The target is recombination-associated protein RdgC from Comamonadaceae, possibly a single domain of it.

Target sequence: MFKSMIIYRIAKSWQGNLQALEDALQKTVFDECGATQERSVDWVPPRGEAHGPLVKSVAGQWIMRFMTEAKVLPASALNRKINEKAEHIEKTEGRKPGKKEKQKRDLKDEAKLDLRPMAFTKQGSMWVWIDPQARTLVLDTSAEAAHAQINHSDYLNAQC

Starting minibinder: MTIYEFLMDGNLKESIDDDGNLIVTSPDADPDDPLTLVIEKKKKPDYYSVKIDVLNPDGDIVEIFNIRLQEPDIDIINALRMFMIVEYLFQ

A model of the two together, with the target as the first chain:
């Protein structure tokens, strides 16, 4: 069996307050990355309680759960859609899409928008906990996944 | 014995093997099924990489933990204990 975790040391200046952490997590913005948003992330109640607290204190540990959701757009499907749009423009307008990066980006964005309703959603979650006495932050995940997750939460990122 | 039971033992004993690995045993554990931790810590450019092999009495690896530490003085045994408590309570 194989398990991975990443452990950070929280800065000595950290004010270890459970309610302040809860308030900070409640303020985490659901702002997805722009119009080409391919991921959605939220802190969720760790016990799954509707409208429950986002931070649960158990055995001296402050436990949190981070949920991710991503649209799955395979590159081959996206490229095929882009090619269809370029071919359609050529047939109906009598011109080829230019090689300018803006025109390529516009077709890619249009293809993503067209495919978004049909894309599958992949969900994942990560357990996160703080030992306030030891000032450690633990992520139950691999190094690359952990880096992306902690950067999303401004509060936790600033404390490490 | 389970890894949880091993880690919750308040009388764990540490030693260093010939390769410089930290060896953790439980002298109070059930002698029929003891566990041993072999902890290898390596310095990387931006972090410390810790590999923990959990061995059964036959020397087989029954669990592997891979831990990335930001600082070298983080208490690994305590971190494993907290990991097991969180896993036990939340699955």
């Amino acid at each position: 069996m194989f398990k991975s975790m990443i452990i950070y040391r929280i800065a000595k200046s950290w004010q270890g307050n459970l309610q302040a952490l809860e308030d900070a997590l409640q303020k985490t913005v659901f702002d997805e990355c722009g119009a080409t948003q391919e991921r959605s992330v939220d802190w969720v109640p760790p016990r799954g309680e509707a409208h429950g607290p986002l931070v649960k204190s158990v055995a001296g540990q402050w436990i949190m759960r981070f949920m991710t959701e991503a649209k799955v757009l395979p590159a081959s499907a996206l490229n095929r859609k882009i090619n269809e749009k370029a071919e359609h423009i050529e047939k109906t307008e009598g011109r080829k899409p230019g090689k300018k990066e803006k025109q390529k980006r516009d077709l890619k964005d249009e293809a993503k928008l067209d495919l978004r309703p049909m894309a599958f959603t992949k969900q994942g979650s990560m357990w996160v906990w703080i030992d306030p006495q030891a000032r450690t932050l633990v992520l139950d995940t691999s190094a690359e996944a952990a880096h992306a997750q902690i950067n999303h939460s401004d509060y936790l990122n600033a404390q490490c | 014995m389970t890894i949880y039971e091993f880690l919750m033992d308040g009388n764990l004993k540490e030693s260093i093997d010939d390769d410089g690995n930290l060896i953790v045993t439980s002298p109070d554990a059930d002698p029929d099924d003891p566990l041993t931790l072999v902890i290898e810590k390596k310095k990387k450019p931006d972090y410390y990489s810790v590999k923990i092999d959990v061995l059964n009495p036959d020397g087989d690896i029954v669990e592997i933990f891979n831990i990335r530490l930001q600082e070298p003085d983080i208490d690994i045994i305590n971190a494993l204990r907290m990991f097991m408590i969180v896993e036990y309570l939340f699955q």

Every structure and outcome here is a computed view of the interface, not a lab result.

## Round 1: E63L and D73N

Q: Binder E63 lies against target M1 and K3, and binder D73 forms a salt bridge with target R9. E63L with D73N: keep or toss?

A: Either; predicted binding is about the same, so the starting design stays. L63 retains only M1, and N73 just grazes R9. Neither negative charge seems essential.

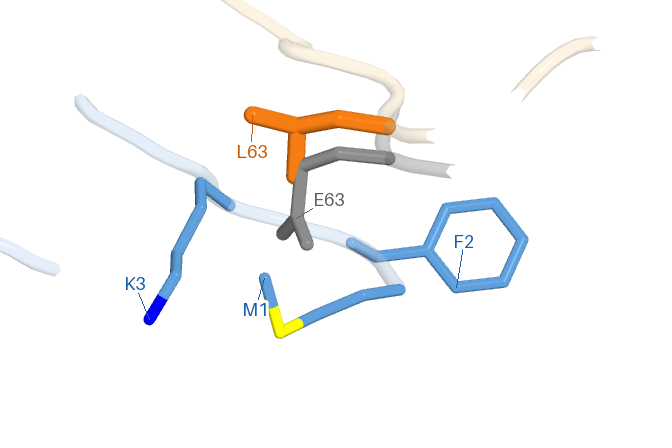
E63L beside target M1, F2 and K3, with the old side chain gray, the new one orange and target residues blue. Dashes in these pictures mark polar contacts in a single prediction; the text goes by what most predictions agree on, which may be fewer bonds.

## Round 2: I67Y and F90V

Q: Binder I67, on a strand, contacts target M5 and I7. Binder F90, on a helix, covers target P46, R47, V58, I63 and W127. Would I67Y with F90V bind better or worse than the running best?

A: Worse, by prediction. Y67 loses I7, and the small V90 reaches only M1 and W127. Either loss of hydrophobic contact could be responsible.

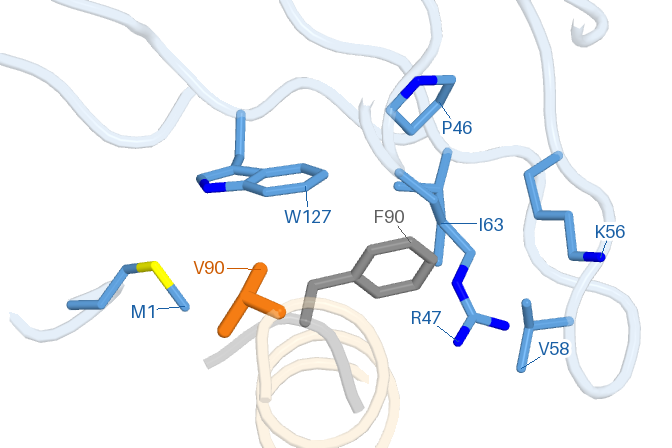
F90V amid target P46, R47, V58, I63 and W127.

## Round 3: F83Y and L89E

Q: On that helix, binder F83 rests on target K3, M5 and W129, while L89 touches target V58 and hydrogen-bonds through its backbone to R47. Quick check on F83Y with L89E: gain, loss or wash?

A: A predicted gain, and both swaps carry forward. Y83 also reaches target D140, while E89 trades V58 for a salt bridge with R47. Both plausibly suit their charged neighbors, but the credit can't be split.

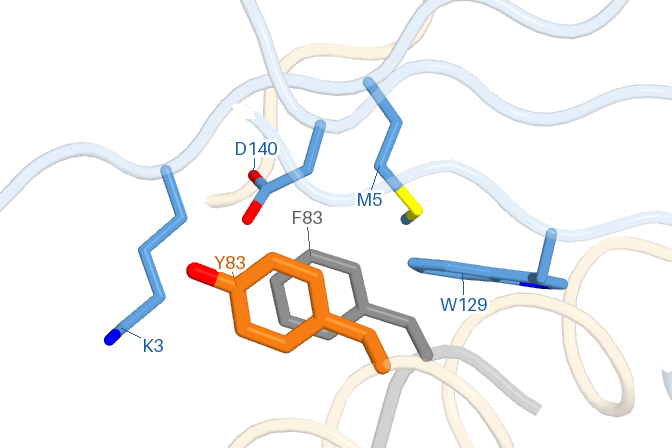
F83Y with target K3, M5, W129 and D140.

## Round 4: I67E and F90Q

Q: Binder I67 sits on target M5 and I7, and F90 spans the target patch around V58 and W127. Keep or toss I67E with F90Q?

A: Toss; modelled binding worsens. E67 keeps its neighbors but puts a charge against greasy side chains, a likely cost. Q90 holds only W127, and binder E71 loses its salt bridge to target R9.

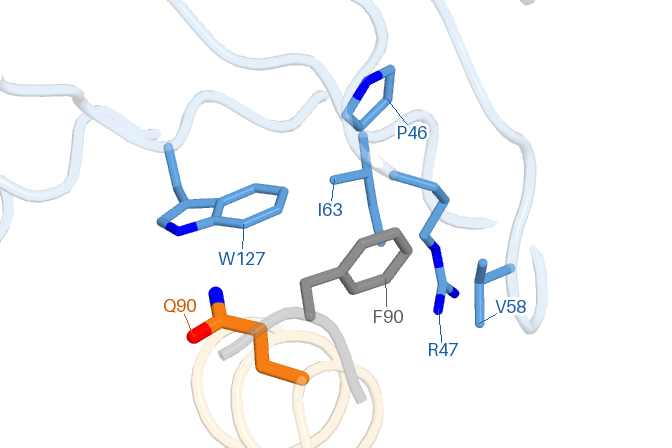
F90Q near target P46, R47, V58, I63 and W127.

## Round 5: Q70I and D73W

Q: In a binder loop, Q70 touches target Y8 and hydrogen-bonds to the backbones of I7 and R9, while D73 pairs with R9's charge. Would Q70I with D73W bind better or worse?

A: Far worse, the prediction says. I70 loses the bond to R9, W73 merely leans on that arginine, and binder E71's salt bridge goes too. Stripping R9 of these polar partners together probably explains the drop.

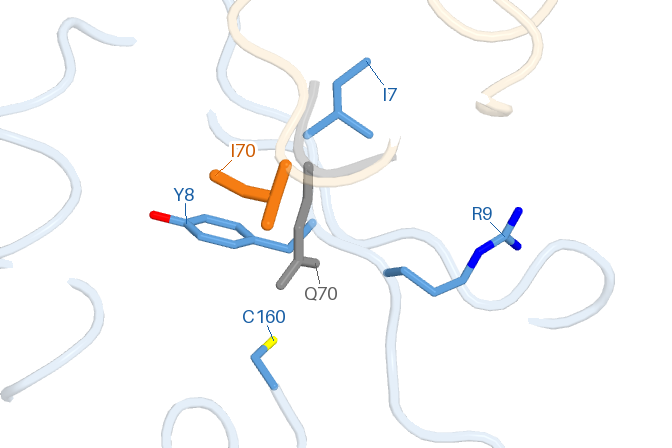
Q70I alongside target I7, Y8 and R9.

## Round 6: Q70E

Q: Binder Q70 runs along target I7, Y8 and R9. Is Q70E alone a gain, loss or wash?

A: A computed wash. Glutamate has nearly glutamine's shape and keeps the same contacts. Elsewhere, binder E89's salt bridge to target R47 disappears, suggesting it is dispensable.

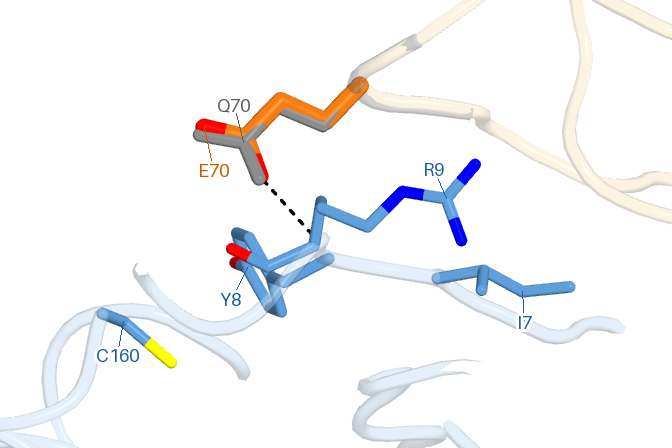
Q70E next to target I7, Y8 and R9.

## Round 7: E71D

Q: Binder E71 forms a salt bridge with target R9. E71D: keep or toss?

A: Either, with predicted binding about level. The shorter D71 still makes the bridge, though binder D73 loses its own. One acidic partner may satisfy R9.

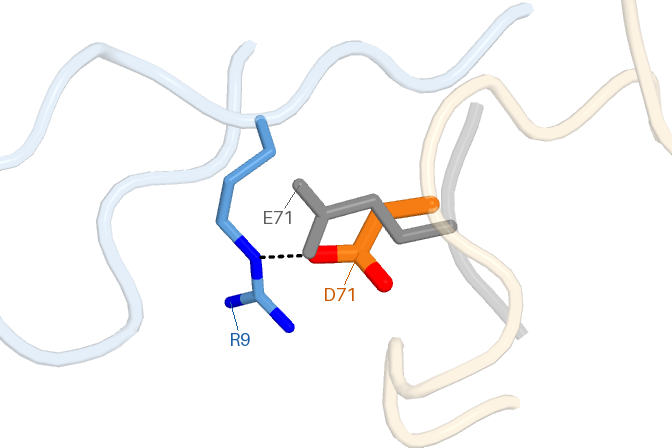
E71D with target R9.

## Round 8: F90R

Q: Binder F90 contacts target P46, R47, V58, I63 and W127. Would F90R bind better or worse than the running best?

A: Neither; it is predicted to bind about the same. R90 retains only W127 but gains a salt bridge with target D140, which may compensate. The phenyl ring is apparently replaceable.

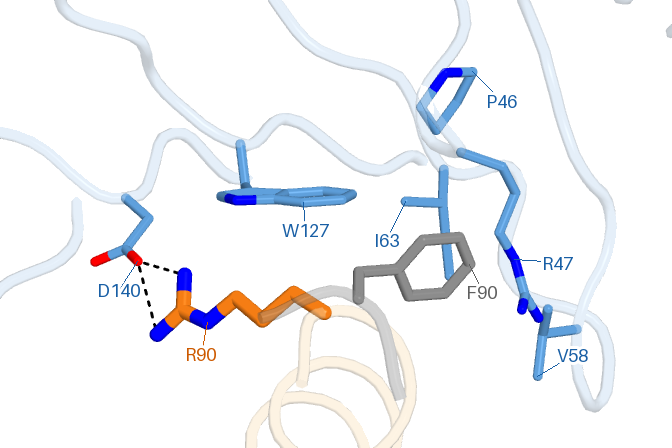
F90R among target V58, I63, W127 and D140.

## Round 9: F65R

Q: Binder F65, on the strand, lies against target K3. F65R: gain, loss or wash?

A: A modelled loss. R65 shifts to target M1 and F2, and binder I64 loses its backbone hydrogen bond with K3. A positive charge near that lysine may loosen the strand pairing.

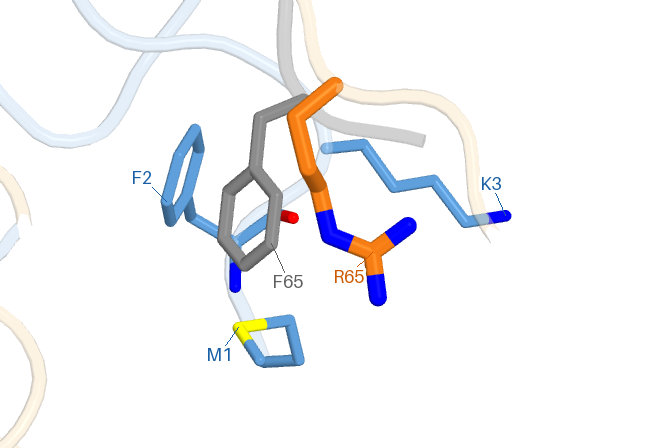
F65R beside target M1, F2 and K3.

## Round 10: Y83F and Q91Y

Q: Binder Y83 contacts target K3, M5, W129 and D140, and the terminal Q91 touches target W127. Keep or toss Y83F with Q91Y?

A: Toss; expected binding worsens. Y91 adds a hydrogen bond to W127, but F83 loses D140, and binder E89's backbone bond to target R47 goes. The missing hydroxyl may matter, though Y91 could share the blame.

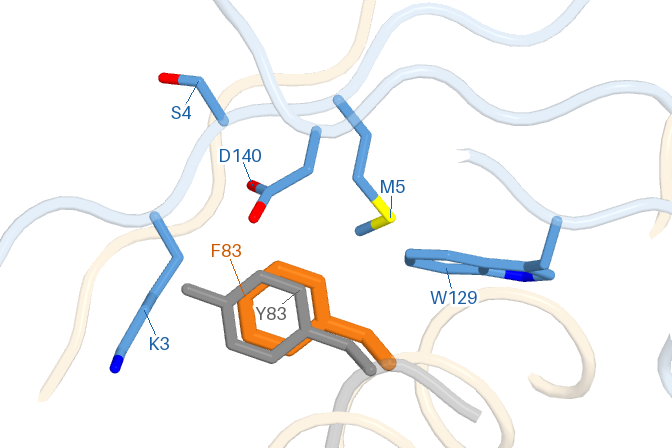
Y83F with target K3, M5, W129 and D140.

## Round 11: L69R and F90L

Q: Binder L69 touches target I7, and F90 covers the target patch around V58 and W127. Would L69R with F90L bind better or worse?

A: About the same, by prediction. R69 only brushes I7, and L90 retains just W127. This tolerance at 90 points to the I67 swaps as the likelier trouble in rounds 2 and 4.

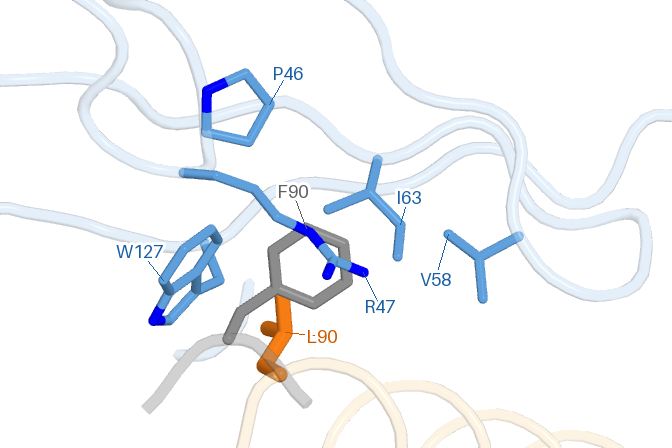
F90L near target V58, I63 and W127.

## Round 12: E71N and I74V

Q: Binder E71 bridges to target R9, while I74 contacts target I7 and T136. Quick check on E71N with I74V: gain, loss or wash?

A: A predicted loss. Neutral N71 bonds to R9's backbone instead, displacing the bond from binder Q70, and the shorter V74 misses T136. Lost charge pairing, thinner packing or both could explain it.

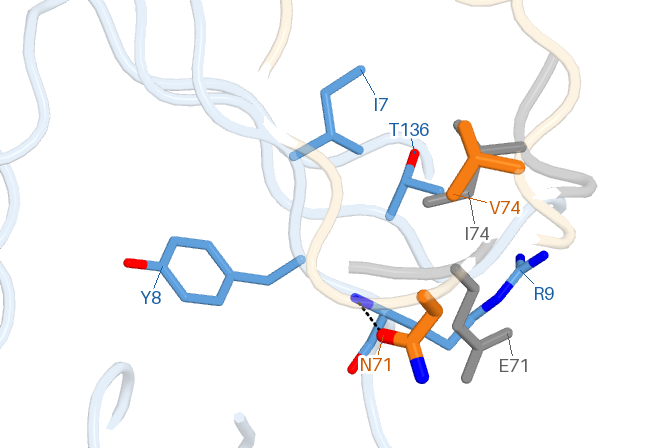
E71N and I74V with target I7, Y8, R9 and T136.

## Round 13: L69V and I85V

Q: Binder L69 rests on target I7, and I85 scarcely meets target V58 and A59. L69V with I85V: keep or toss?

A: Either; computed binding hardly moves. Both valines preserve those contacts, so the extra bulk seems unnecessary.

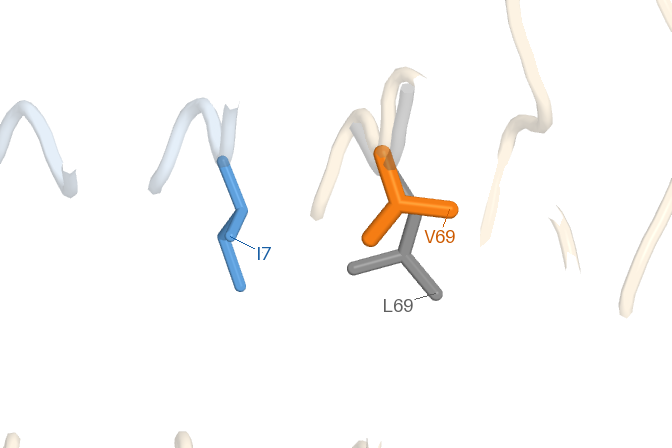
L69V against target I7.

## Round 14: N78S and Y83W

Q: Binder N78 hydrogen-bonds to target D131, and Y83 contacts target K3, M5, W129 and D140. Would N78S with Y83W bind better or worse?

A: Neither, in the prediction. S78 loses the hydrogen bond, and W83 exchanges D140 for target S4. The larger ring may offset those losses, so reaching D140 doesn't look mandatory.

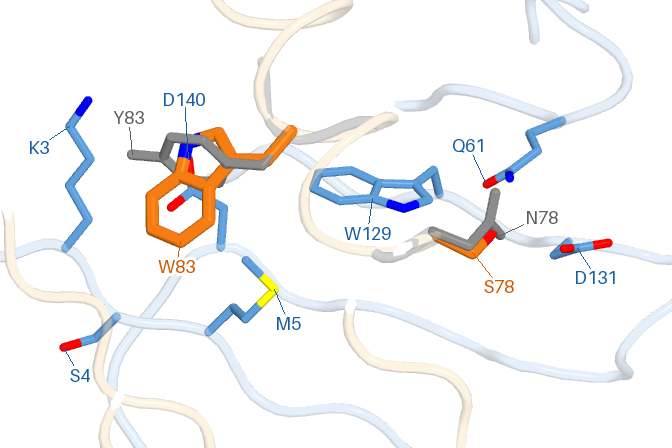
N78S and Y83W among target K3, S4, M5, W129, D131 and D140.

## Round 15: F65Q and M82I

Q: Binder F65 leans on target K3, and M82 on target Q61 and W129. F65Q with M82I: gain, loss or wash?

A: An expected loss. I82 keeps its partners, but Q65 leaves K3, binder I64 again loses its backbone bond there, and binder V86 slips off target I63. The echo of round 9 implicates position 65 without clearing M82I.

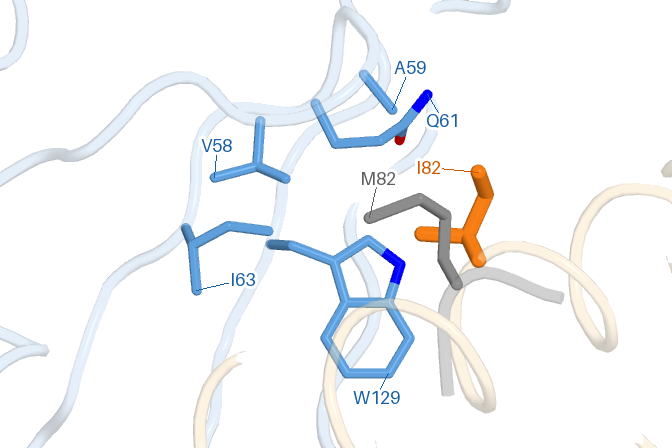
M82I near target V58, Q61, I63 and W129.

## Round 16: Y83R

Q: Binder Y83 sits among target K3, M5, W129 and D140. Y83R: keep or toss?

A: Keep; predicted binding improves, making this the running best. R83 retains those neighbors and adds a salt bridge with D140, which apparently outweighs the like charge of nearby K3. Binder N78, L80 and F90 also pick up target Q61, M5 and K56, respectively.

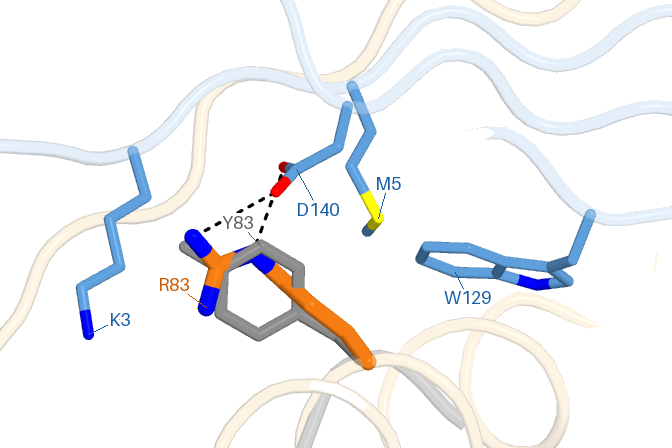
Y83R with target K3, M5, W129 and D140.

## What this target wants

The best design overall comes from round 16 and differs from the start by F83R and L89E. Its interface is modelled with confidence, and its predicted binding is far better than the start's.

Final sequence: MTIYEFLMDGNLKESIDDDGNLIVTSPDADPDDPLTLVIEKKKKPDYYSVKIDVLNPDGDIVEIFNIRLQEPDIDIINALRMRMIVEYEFQ

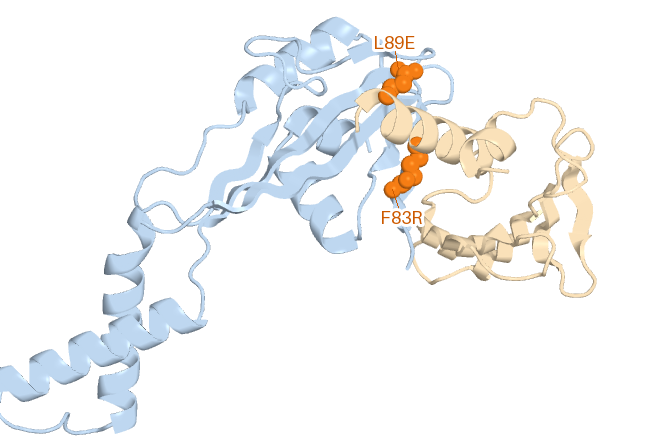
The final complex, with the target pale blue, the binder pale orange and side chains that differ from the start as orange spheres.

The predictions favor a binder whose residues 64, 66, 68 and 70 pair backbone to backbone with target K3, M5 and I7. Along that strand, they favor phenylalanine at 65 against K3 and isoleucine at 67 over M5 and I7. Designs with a polar residue at 65, or tyrosine or glutamate at 67, fare worse.

In the binder's loop, the preference is for glutamine or glutamate at 70 and an acid at 71 facing target R9, with I74 retained nearby. Avoid making 70 and 73 hydrophobic together, the costliest change tried.

On the helix, the clearest predicted gain is arginine at 83, long enough to lie across target M5 and W129 and charged to meet D140. Binder M82 and V86 supply hydrophobic contact beside it. E89 faces target R47 but is never tested alone, while positions 63, 69, 85 and 90 appear more forgiving.